The starting design is a 64-residue minibinder whose two helices lie against the AbiEi antitoxin of a type IV toxin-antitoxin system from Streptomycetaceae. All structures and binding outcomes here are computed, not measured.

Target sequence: MAGLQAQHDETTARASELRDRIQDLTAALAETEARLADLATTAKVIAELAPAGGEDPDPPETNTVYQAIVNAFNQHSDQVFRARELHELLGMPTDEASVNITRSRLGRLTRQGFLTQPGRGRYQKRT

Starting binder: SREARIRELIARIRYSLNSIAFYERRLARVRGIDPEGETNAKLNIFESEDALEHFTRKLREALA

The predicted pose of the binder on its target:
């Protein structure tokens, strides 16, 4: 009976420790989400007013997946593509999860005026 | 570990926010002046916003 009580006490103490750790990480998440909102607002105000000294390093790359997609449509301006066909053209993975990400990007590019959608799931450079 | 994954997700969220701020400033400087620069800034903002949404969702999942 004494060994069972000691094991119960140890398990209870470990559960309490894990709860404390989860609470700390949850607080860190909440703080990060608040900073996300503040930083996004601040970045928009700074961008509208003038170049200001940013404290973080400049991003080193300007060749994004969005840029690669736009370049493909510019190179094939009369062609209509499905997302999987773009992946085949660009040598990107053709599993459904990867292709679904590109479907979302194509939708955004269409809403933003880079592409048109002549049919469901079919995209073309905007003329 | 779970803690290490959470810390990395927070770092990637912070990086995504800083990238958005950087390209918003560049967009303001080049808008109406440099069409290629304007397009590049917009596309980098799109990429960074997608990353932000992705890592924020992953962080919520890791904390659930």
């Amino acid at each position: 009976m004494a060994g069972l009580q000691a094991q119960h006490d140890e398990t209870t103490a470990r559960a309490s420790e894990l709860r404390d750790r989860i609470q700390d990480l949850t607080a860190a998440l909440a703080e990060t989400e608040a900073r996300l909102a503040d930083l996004a607002t601040t970045a928009k105000v700074i961008a509208e007013l003038a170049p200001a000294g940013g404290e973080d390093p400049d991003p080193p790359e300007t060749n994004t997946v969005y840029q690669a997609i736009v370049n493909a449509f510019n190179q094939h301006s009369d062609q209509v593509f499905r997302a999987r066909e773009l992946h085949e053209l660009l040598g990107m993975p053709t599993d459904e999860a990867s292709v679904n990400i590109t479907r979302s990007r194509l939708g955004r590019l269409t809403r933003q005026g880079f592409l048109t959608q002549p049919g469901r799931g079919r995209y073309q450079k905007r003329t | 570990s779970r803690e290490a994954r959470i810390r990395e997700l927070i770092a990637r969220i912070r990086y995504s926010l800083n990238s958005i701020a950087f390209y918003e400033r560049r967009l303001a400087r080049v808008r109406g002046i440099d069409p290629e620069g304007e397009t590049n800034a917009k596309l980098n903002i799109f990429e960074s916003e997608d990353a932000l949404e992705h890592f924020t969702r992953k962080l919520r999942e890791a904390l659930a």

On the binder's second helix, Leu43 and Phe46 rest on a patch around target Tyr66 and Phe114, and Glu47 lies against target Thr64 and Tyr66. Binder Glu49 and Asp50 form salt bridges with target Arg108. On the first helix, Asn18 and Phe22 meet a target loop at Asp56, Asp58 and Pro59, while Ile10 touches target Thr32. This design is the first baseline, the best design so far, on which each round builds.

## Round 1

With Glu3 to Arg, Asn18 to Ser and Glu47 to Ala in place, predicted binding falls sharply. The shorter side chains may give up Asn18's hydrogen bond to target Asp56 and Glu47's polar reach near target Tyr66. The variant has no reliable pose in which to check this.

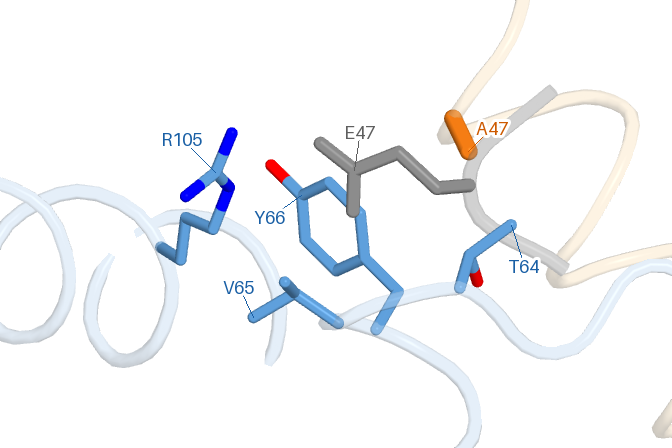
Glu47 to Ala, with the old side chain gray, the new one orange, and target Thr64, Val65, Tyr66 and Arg105 blue. Dashes in these pictures mark polar contacts in a single prediction; only those that persist from model to model count as bonds in the text.

## Round 2

The Tyr15 to His, Glu47 to Ala and Glu49 to Gln variant is predicted to bind far worse. Tyr15 only grazes target Pro59 and Pro60, whereas both glutamates sit in the interface. The new contacts are uncertain, but a neutral glutamine cannot reproduce Glu49's salt bridge to target Arg108.

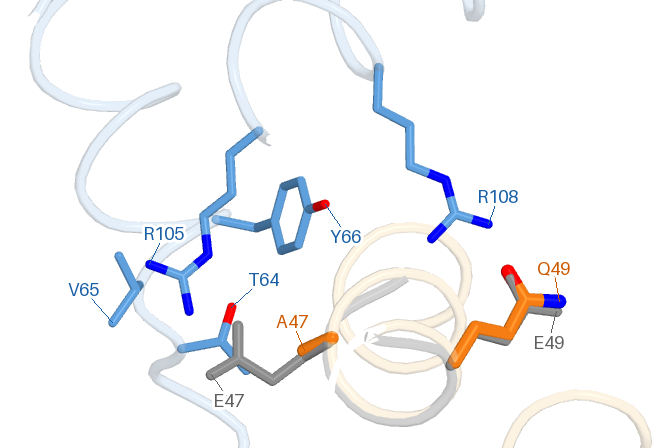
Glu47 to Ala and Glu49 to Gln, overlaid on the baseline pose near target Thr64, Tyr66 and Arg108.

## Round 3

Compared with the baseline, the binder carrying Leu17 to Trp, Arg26 to Leu and Leu43 to Trp shows a large loss of predicted affinity. Of these, only Leu43 has steady contacts, nestling among target Tyr66, Gln67, Val70 and Phe114. Tryptophan may be too bulky there, though no dependable complex emerges to confirm it.

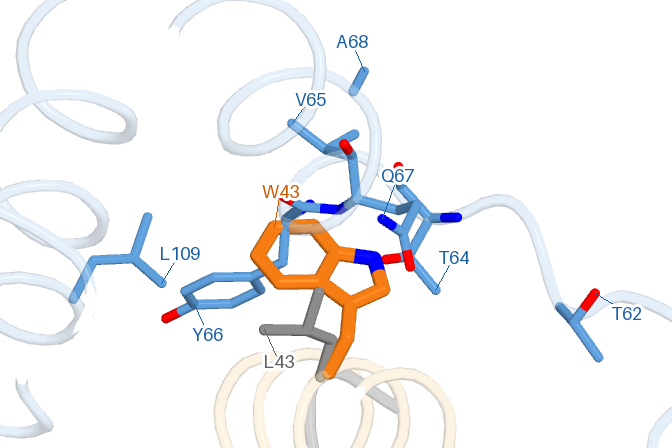
Leu43 to Trp, overlaid on the baseline pose near target Tyr66, Gln67 and Leu109.

## Round 4

The binder bearing Asn44 to Tyr, Glu47 to Ala and Glu49 to Gln is expected to underperform the baseline badly. Asn44 only brushes target Thr62 and Thr64, and the variant's placement is unresolved. Both glutamate changes recur from round 2, which points to them as a shared cause without separating them.

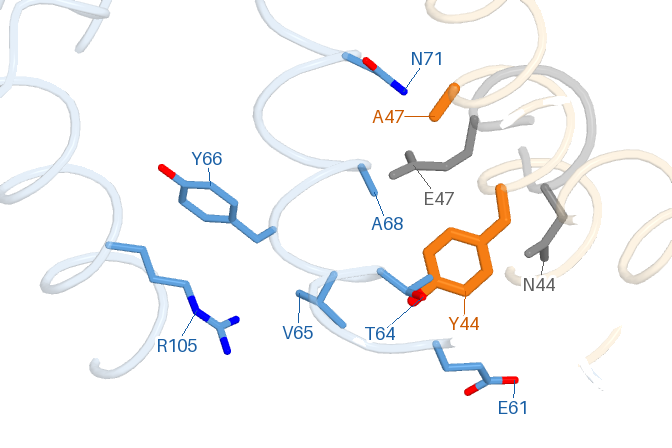
Glu47 to Ala and Asn44 to Tyr, with target Glu61, Thr64, Tyr66 and Arg105.

## Round 5

The Thr39 to Met, Phe46 to Val and Glu49 to Tyr variant is predicted to associate much less readily than the baseline. Thr39 and Phe46 both touch target Phe114, and Glu49 pairs with target Arg108. Valine may underfill the phenylalanine's site, and tyrosine lacks the glutamate's charge, but no trustworthy pose tests either idea.

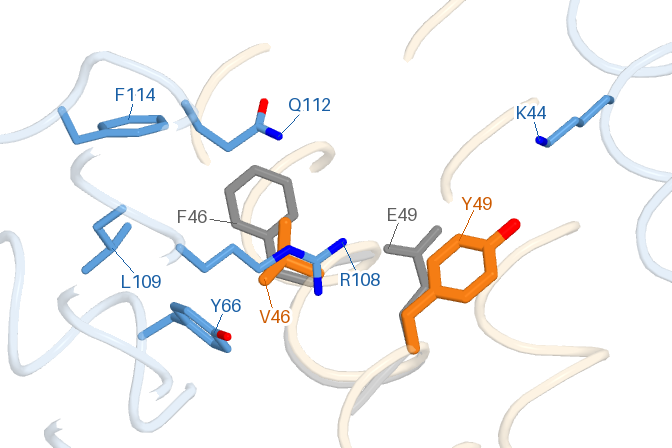
Phe46 to Val and Glu49 to Tyr, superposed on the baseline pose near target Tyr66, Arg108, Gln112 and Phe114.

## Round 6

With Phe22 to Lys and Leu63 to Phe in place, predicted binding falls. The ring of Phe22 lies on target Asp58 and Pro59, while Leu63 has no steady partner. Lysine might seem suited to this acidic loop, but it offers no flat face to the proline. That explanation is tentative, since the variant cannot be placed reliably.

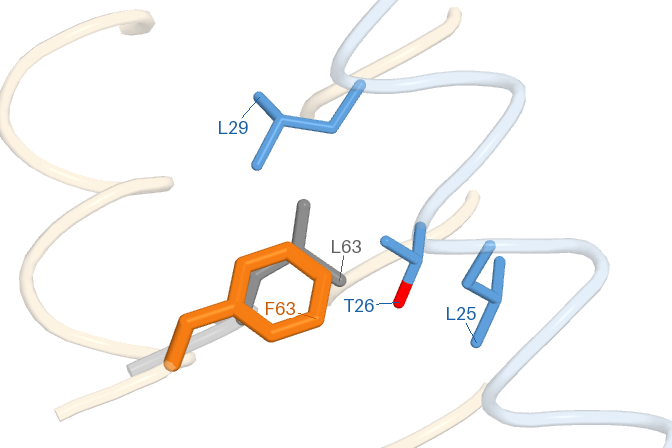
Leu63 to Phe, with target Leu25, Thr26 and Leu29.

## Round 7

The Arg2 to Gln, Phe46 to Ile and Glu47 to Gln variant is expected to bind far worse. Arg2 makes no lasting contact, but the other two residues both lean on target Tyr66. With no clear pose to inspect, isoleucine's branching near the backbone and the lost negative charge are both plausible causes.

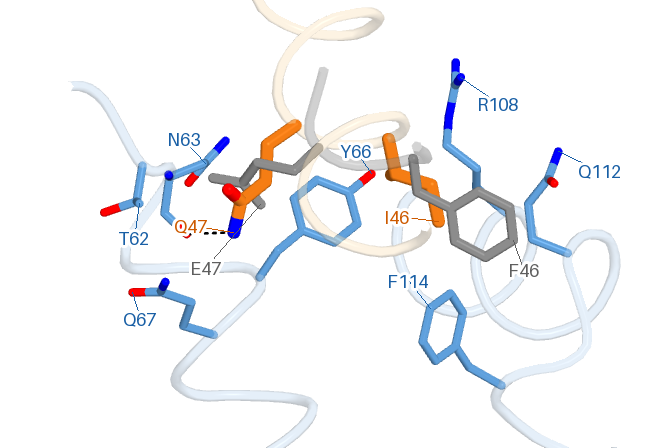
Phe46 to Ile and Glu47 to Gln, with target Tyr66, Arg108, Gln112 and Phe114.

## Round 8

Compared with the baseline, the binder carrying Leu17 to Phe and Glu47 to Arg shows a steep loss of computed affinity. Leu17 has no steady contact, so suspicion falls on the charge reversal beside target Thr64 and Tyr66. The new geometry is uncertain, but nearby target Arg105 could repel an arginine.

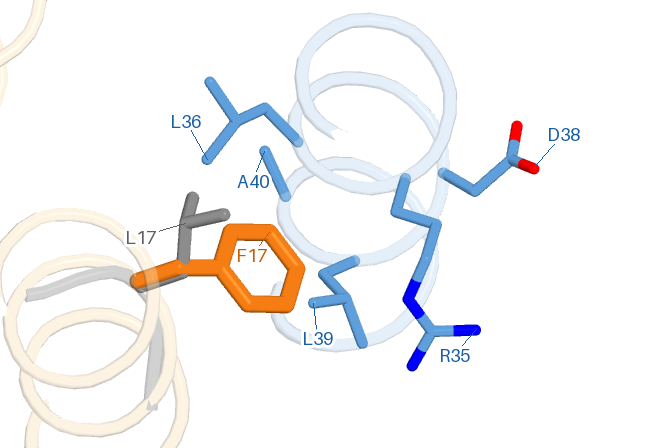
Leu17 to Phe, overlaid on the baseline pose near target Arg35, Leu36 and Leu39.

## Round 9

The binder bearing Asn18 to His, Glu47 to Trp and Asp50 to Met is predicted to fall far short of the baseline. All three are interface positions, and the variant finds no convincing pose. Asp50 hydrogen-bonds to target Tyr66 and pairs with target Arg108, roles for which methionine is poorly equipped.

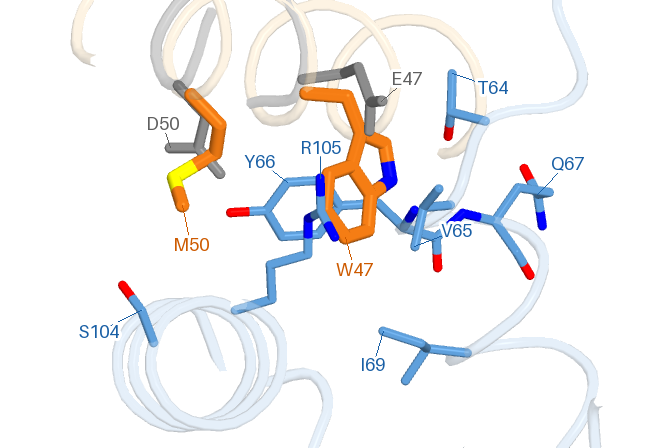
Glu47 to Trp and Asp50 to Met, superposed on the baseline pose near target Thr64, Tyr66 and Arg105.

## Round 10

The Glu3 to Trp, Glu24 to Phe and Arg29 to Leu variant is expected to associate far less readily than the baseline. None of the original residues steadily touches the target and the new pose is uncertain, so contacts do not explain this. Replacing charges with hydrophobic groups may unsettle the binder itself.

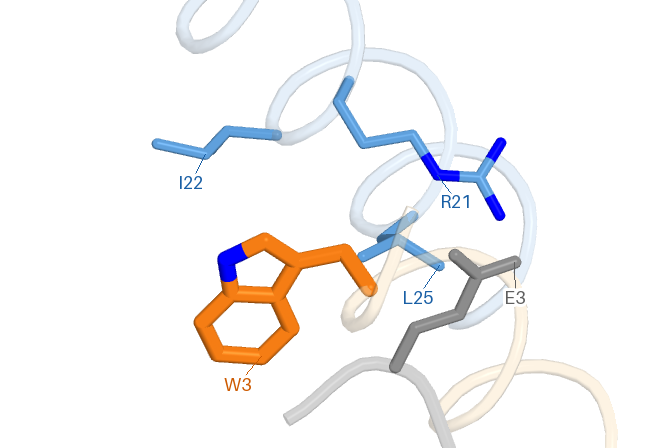
Glu3 to Trp, overlaid on the baseline pose near target Arg21, Ile22 and Leu25.

## Round 11

With Tyr23 to Lys and Asp50 to Ser in place, modelled binding drops steeply. Tyr23 only skims the target loop, while Asp50 engages target Tyr66 and Arg108. No dependable pose results, but as in round 9, removing this aspartate's charge is a plausible cost.

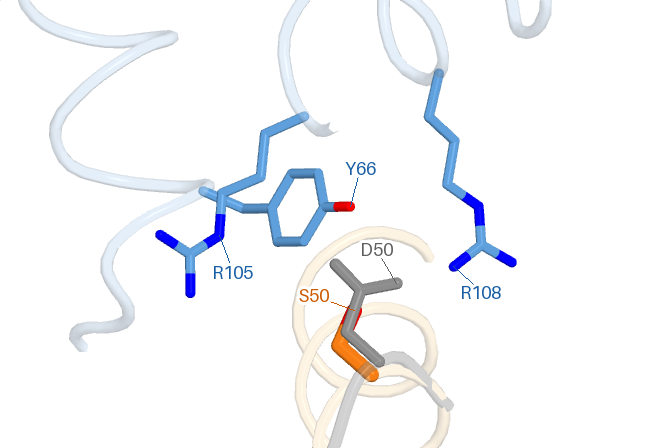
Asp50 to Ser, superposed on the baseline pose near target Tyr66, Arg105 and Arg108.

## Round 12

The Glu3 to Arg, Gly37 to Ala and Thr39 to Gln variant is predicted to bind far worse. Only Thr39 has a steady partner, target Phe114, and the new contacts cannot be assigned. Glutamine may fit poorly there, or Gly37 may permit a backbone shape that alanine resists. The starting design remains the baseline.

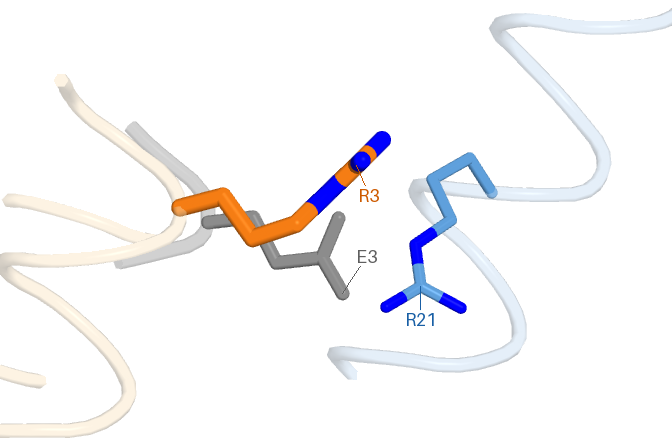
Glu3 to Arg, overlaid on the baseline pose near target Arg21.

## Round 13

Compared with the baseline, the binder carrying Asn40 to His and Phe46 to Met shows a gain in predicted affinity. The pose shifts. Met46 keeps the phenylalanine's contacts with target Tyr66, Arg108 and Gln112, including the backbone hydrogen bond to Arg108, and exchanges target Phe114 for Leu109. A long, flexible side chain may follow this surface better than a rigid ring or the branched valine and isoleucine.

His40, like the asparagine, only grazes target Gln67, and now also Glu61. Methionine thus seems the likelier contributor, although neither change is tested alone. Both enter the baseline.

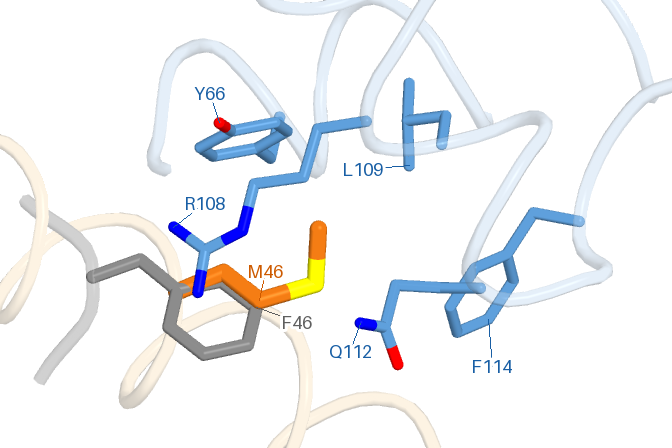
Phe46 to Met, with target Tyr66, Arg108, Leu109, Gln112 and Phe114.

## Round 14

The binder bearing Asn44 to His and Thr56 to Ala is predicted to outperform the baseline by a wide margin. Where Asn44 hardly reaches the target, His44 hydrogen-bonds to the backbone of target Thr62 and rests on Thr64. Its ring offers both a polar nitrogen and a flat face, which may suit this loop. Ala56 lightly touches target Leu39, whereas the threonine has no steady contact.

The pose shifts again: binder Arg14 meets target Ile46, binder Tyr23 hydrogen-bonds to the backbone of target Pro60, and binder Ile10 leaves target Thr32. The gain may therefore be spread across the interface. Both changes are kept.

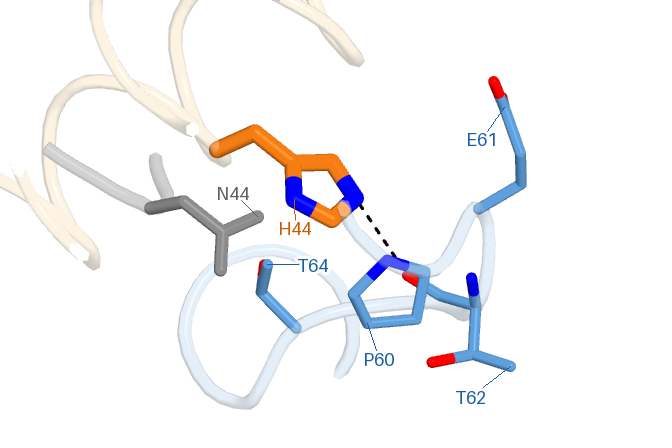
Asn44 to His, with target Pro60, Glu61, Thr62 and Thr64.

## Round 15

The Met46 to Tyr and Arg60 to Asp variant is expected to associate much less readily than the baseline. Binder Arg60 lies against the like-charged target Arg35, so an aspartate looks attractive. It may be too short, however, or the rigid tyrosine may not fit where methionine meets target Leu109. No reliable pose settles the matter, and both changes are dropped.

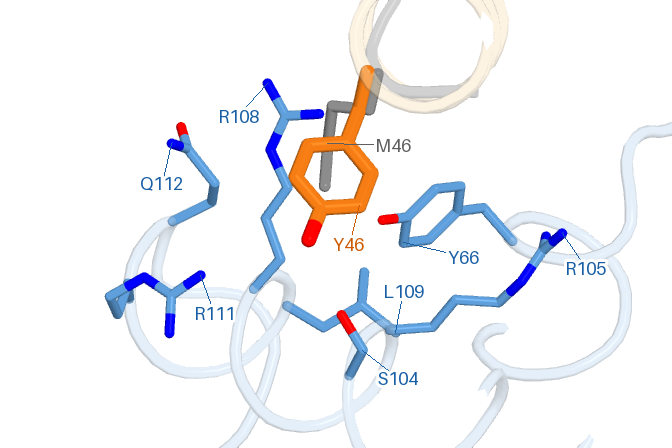
Met46 to Tyr, overlaid on the baseline pose near target Tyr66, Arg108, Leu109 and Gln112.

## Round 16

With Asn18 to Ser, Ser19 to Ala and Glu47 to Ala in place, predicted binding falls. Ala19 keeps the serine's contact with target Pro59, and Ala47 still touches target Thr64 and Tyr66. Gone are the hydrogen bonds from Glu47 to the backbone of target Val65 and from Asn18 to that of target Pro57, with Ser18 merely brushing target Asp56. Since the packing survives, the missing polar contacts probably explain the loss. The baseline stands.

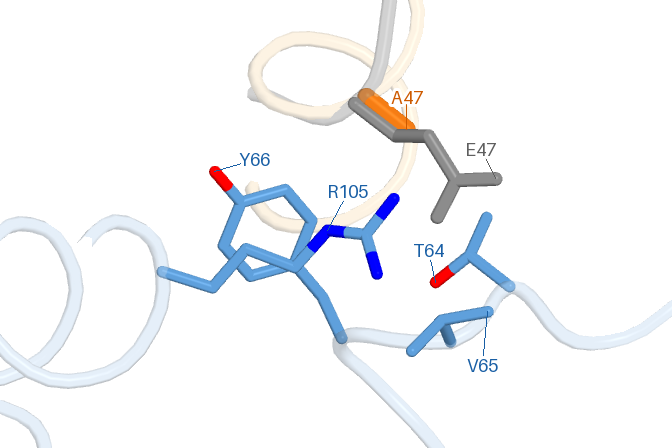
Glu47 to Ala, with target Thr64, Val65, Tyr66 and Arg105.

## Round 17

The Glu3 to Arg, Tyr23 to Phe and Lys58 to Glu variant is predicted to bind better than the baseline. Phe23 gives up the tyrosine's hydrogen bond to the backbone of target Pro60, but stays on Pro59 and adds Glu61. Elsewhere, binder Ile10 meets target Leu49 and binder Ile13 meets target Thr42 and Ile46, as binder Arg14 leaves Ile46.

This added nonpolar packing may outweigh the lost bond. Positions 3 and 58 have no steady target contact before or after, though their charges could act indirectly. All three changes are kept.

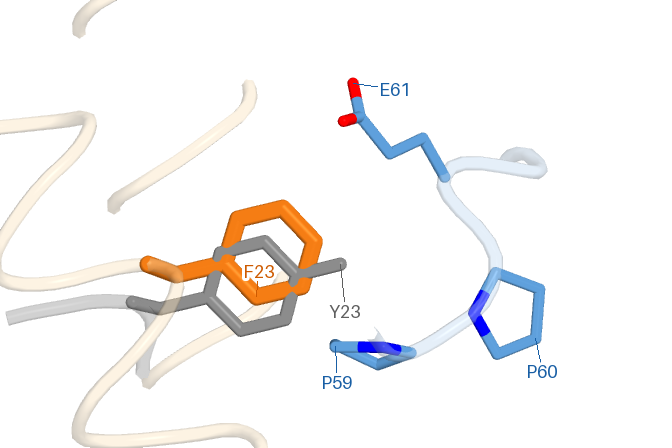
Tyr23 to Phe, with target Pro59, Pro60 and Glu61.

## The resulting design

The round 17 variant is the best overall and is predicted to bind far better than the start. It combines Glu3 to Arg, Tyr23 to Phe, Asn40 to His, Asn44 to His, Phe46 to Met, Thr56 to Ala and Lys58 to Glu.

Final binder: SRRARIRELIARIRYSLNSIAFFERRLARVRGIDPEGETHAKLHIMESEDALEHFARELREALA

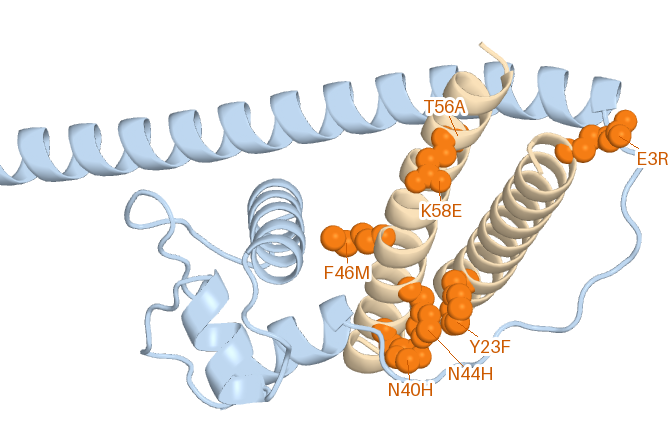
The whole final complex, with the target pale blue, the binder pale orange and the side chains that differ from the start as orange spheres.

## What the target wants

The predictions favor a compact nonpolar center edged with acids. Binder Leu43 and a flexible Met46 cover the patch around target Tyr66, Val70, Leu109 and Phe114. Beside them, binder Glu47 pairs with target Arg105 and hydrogen-bonds to the backbone of target Val65 and Tyr66. Binder Glu49 and Asp50 pair with target Arg108, and binder Asp50 and Glu53 with target Arg35.

Along the target loop from Asp56 to Thr64, they favor rings and well-placed polar groups: binder Phe22 and Phe23 on target Pro59, binder Asn18 bonded to target Asp56, binder Arg26 paired with target Glu61, and binder His44 bonded to the loop backbone. Binder Ile10, Ile13, Leu52, Ala56 and Leu63 supply an aliphatic face for the target stretch from Leu39 to Ala50, with binder Arg60 pairing with target Asp38 at its edge.

The predictions disfavor variants that remove the acids at binder positions 47, 49 or 50, place tryptophan at 43, put valine, isoleucine or tyrosine at 46, or replace the rings at 22 or 23 with lysine. Trading several charges outside the interface for hydrophobic groups also fares poorly. Because every round combines changes, these preferences remain inferences, and the most consistently supported is to keep glutamate at position 47.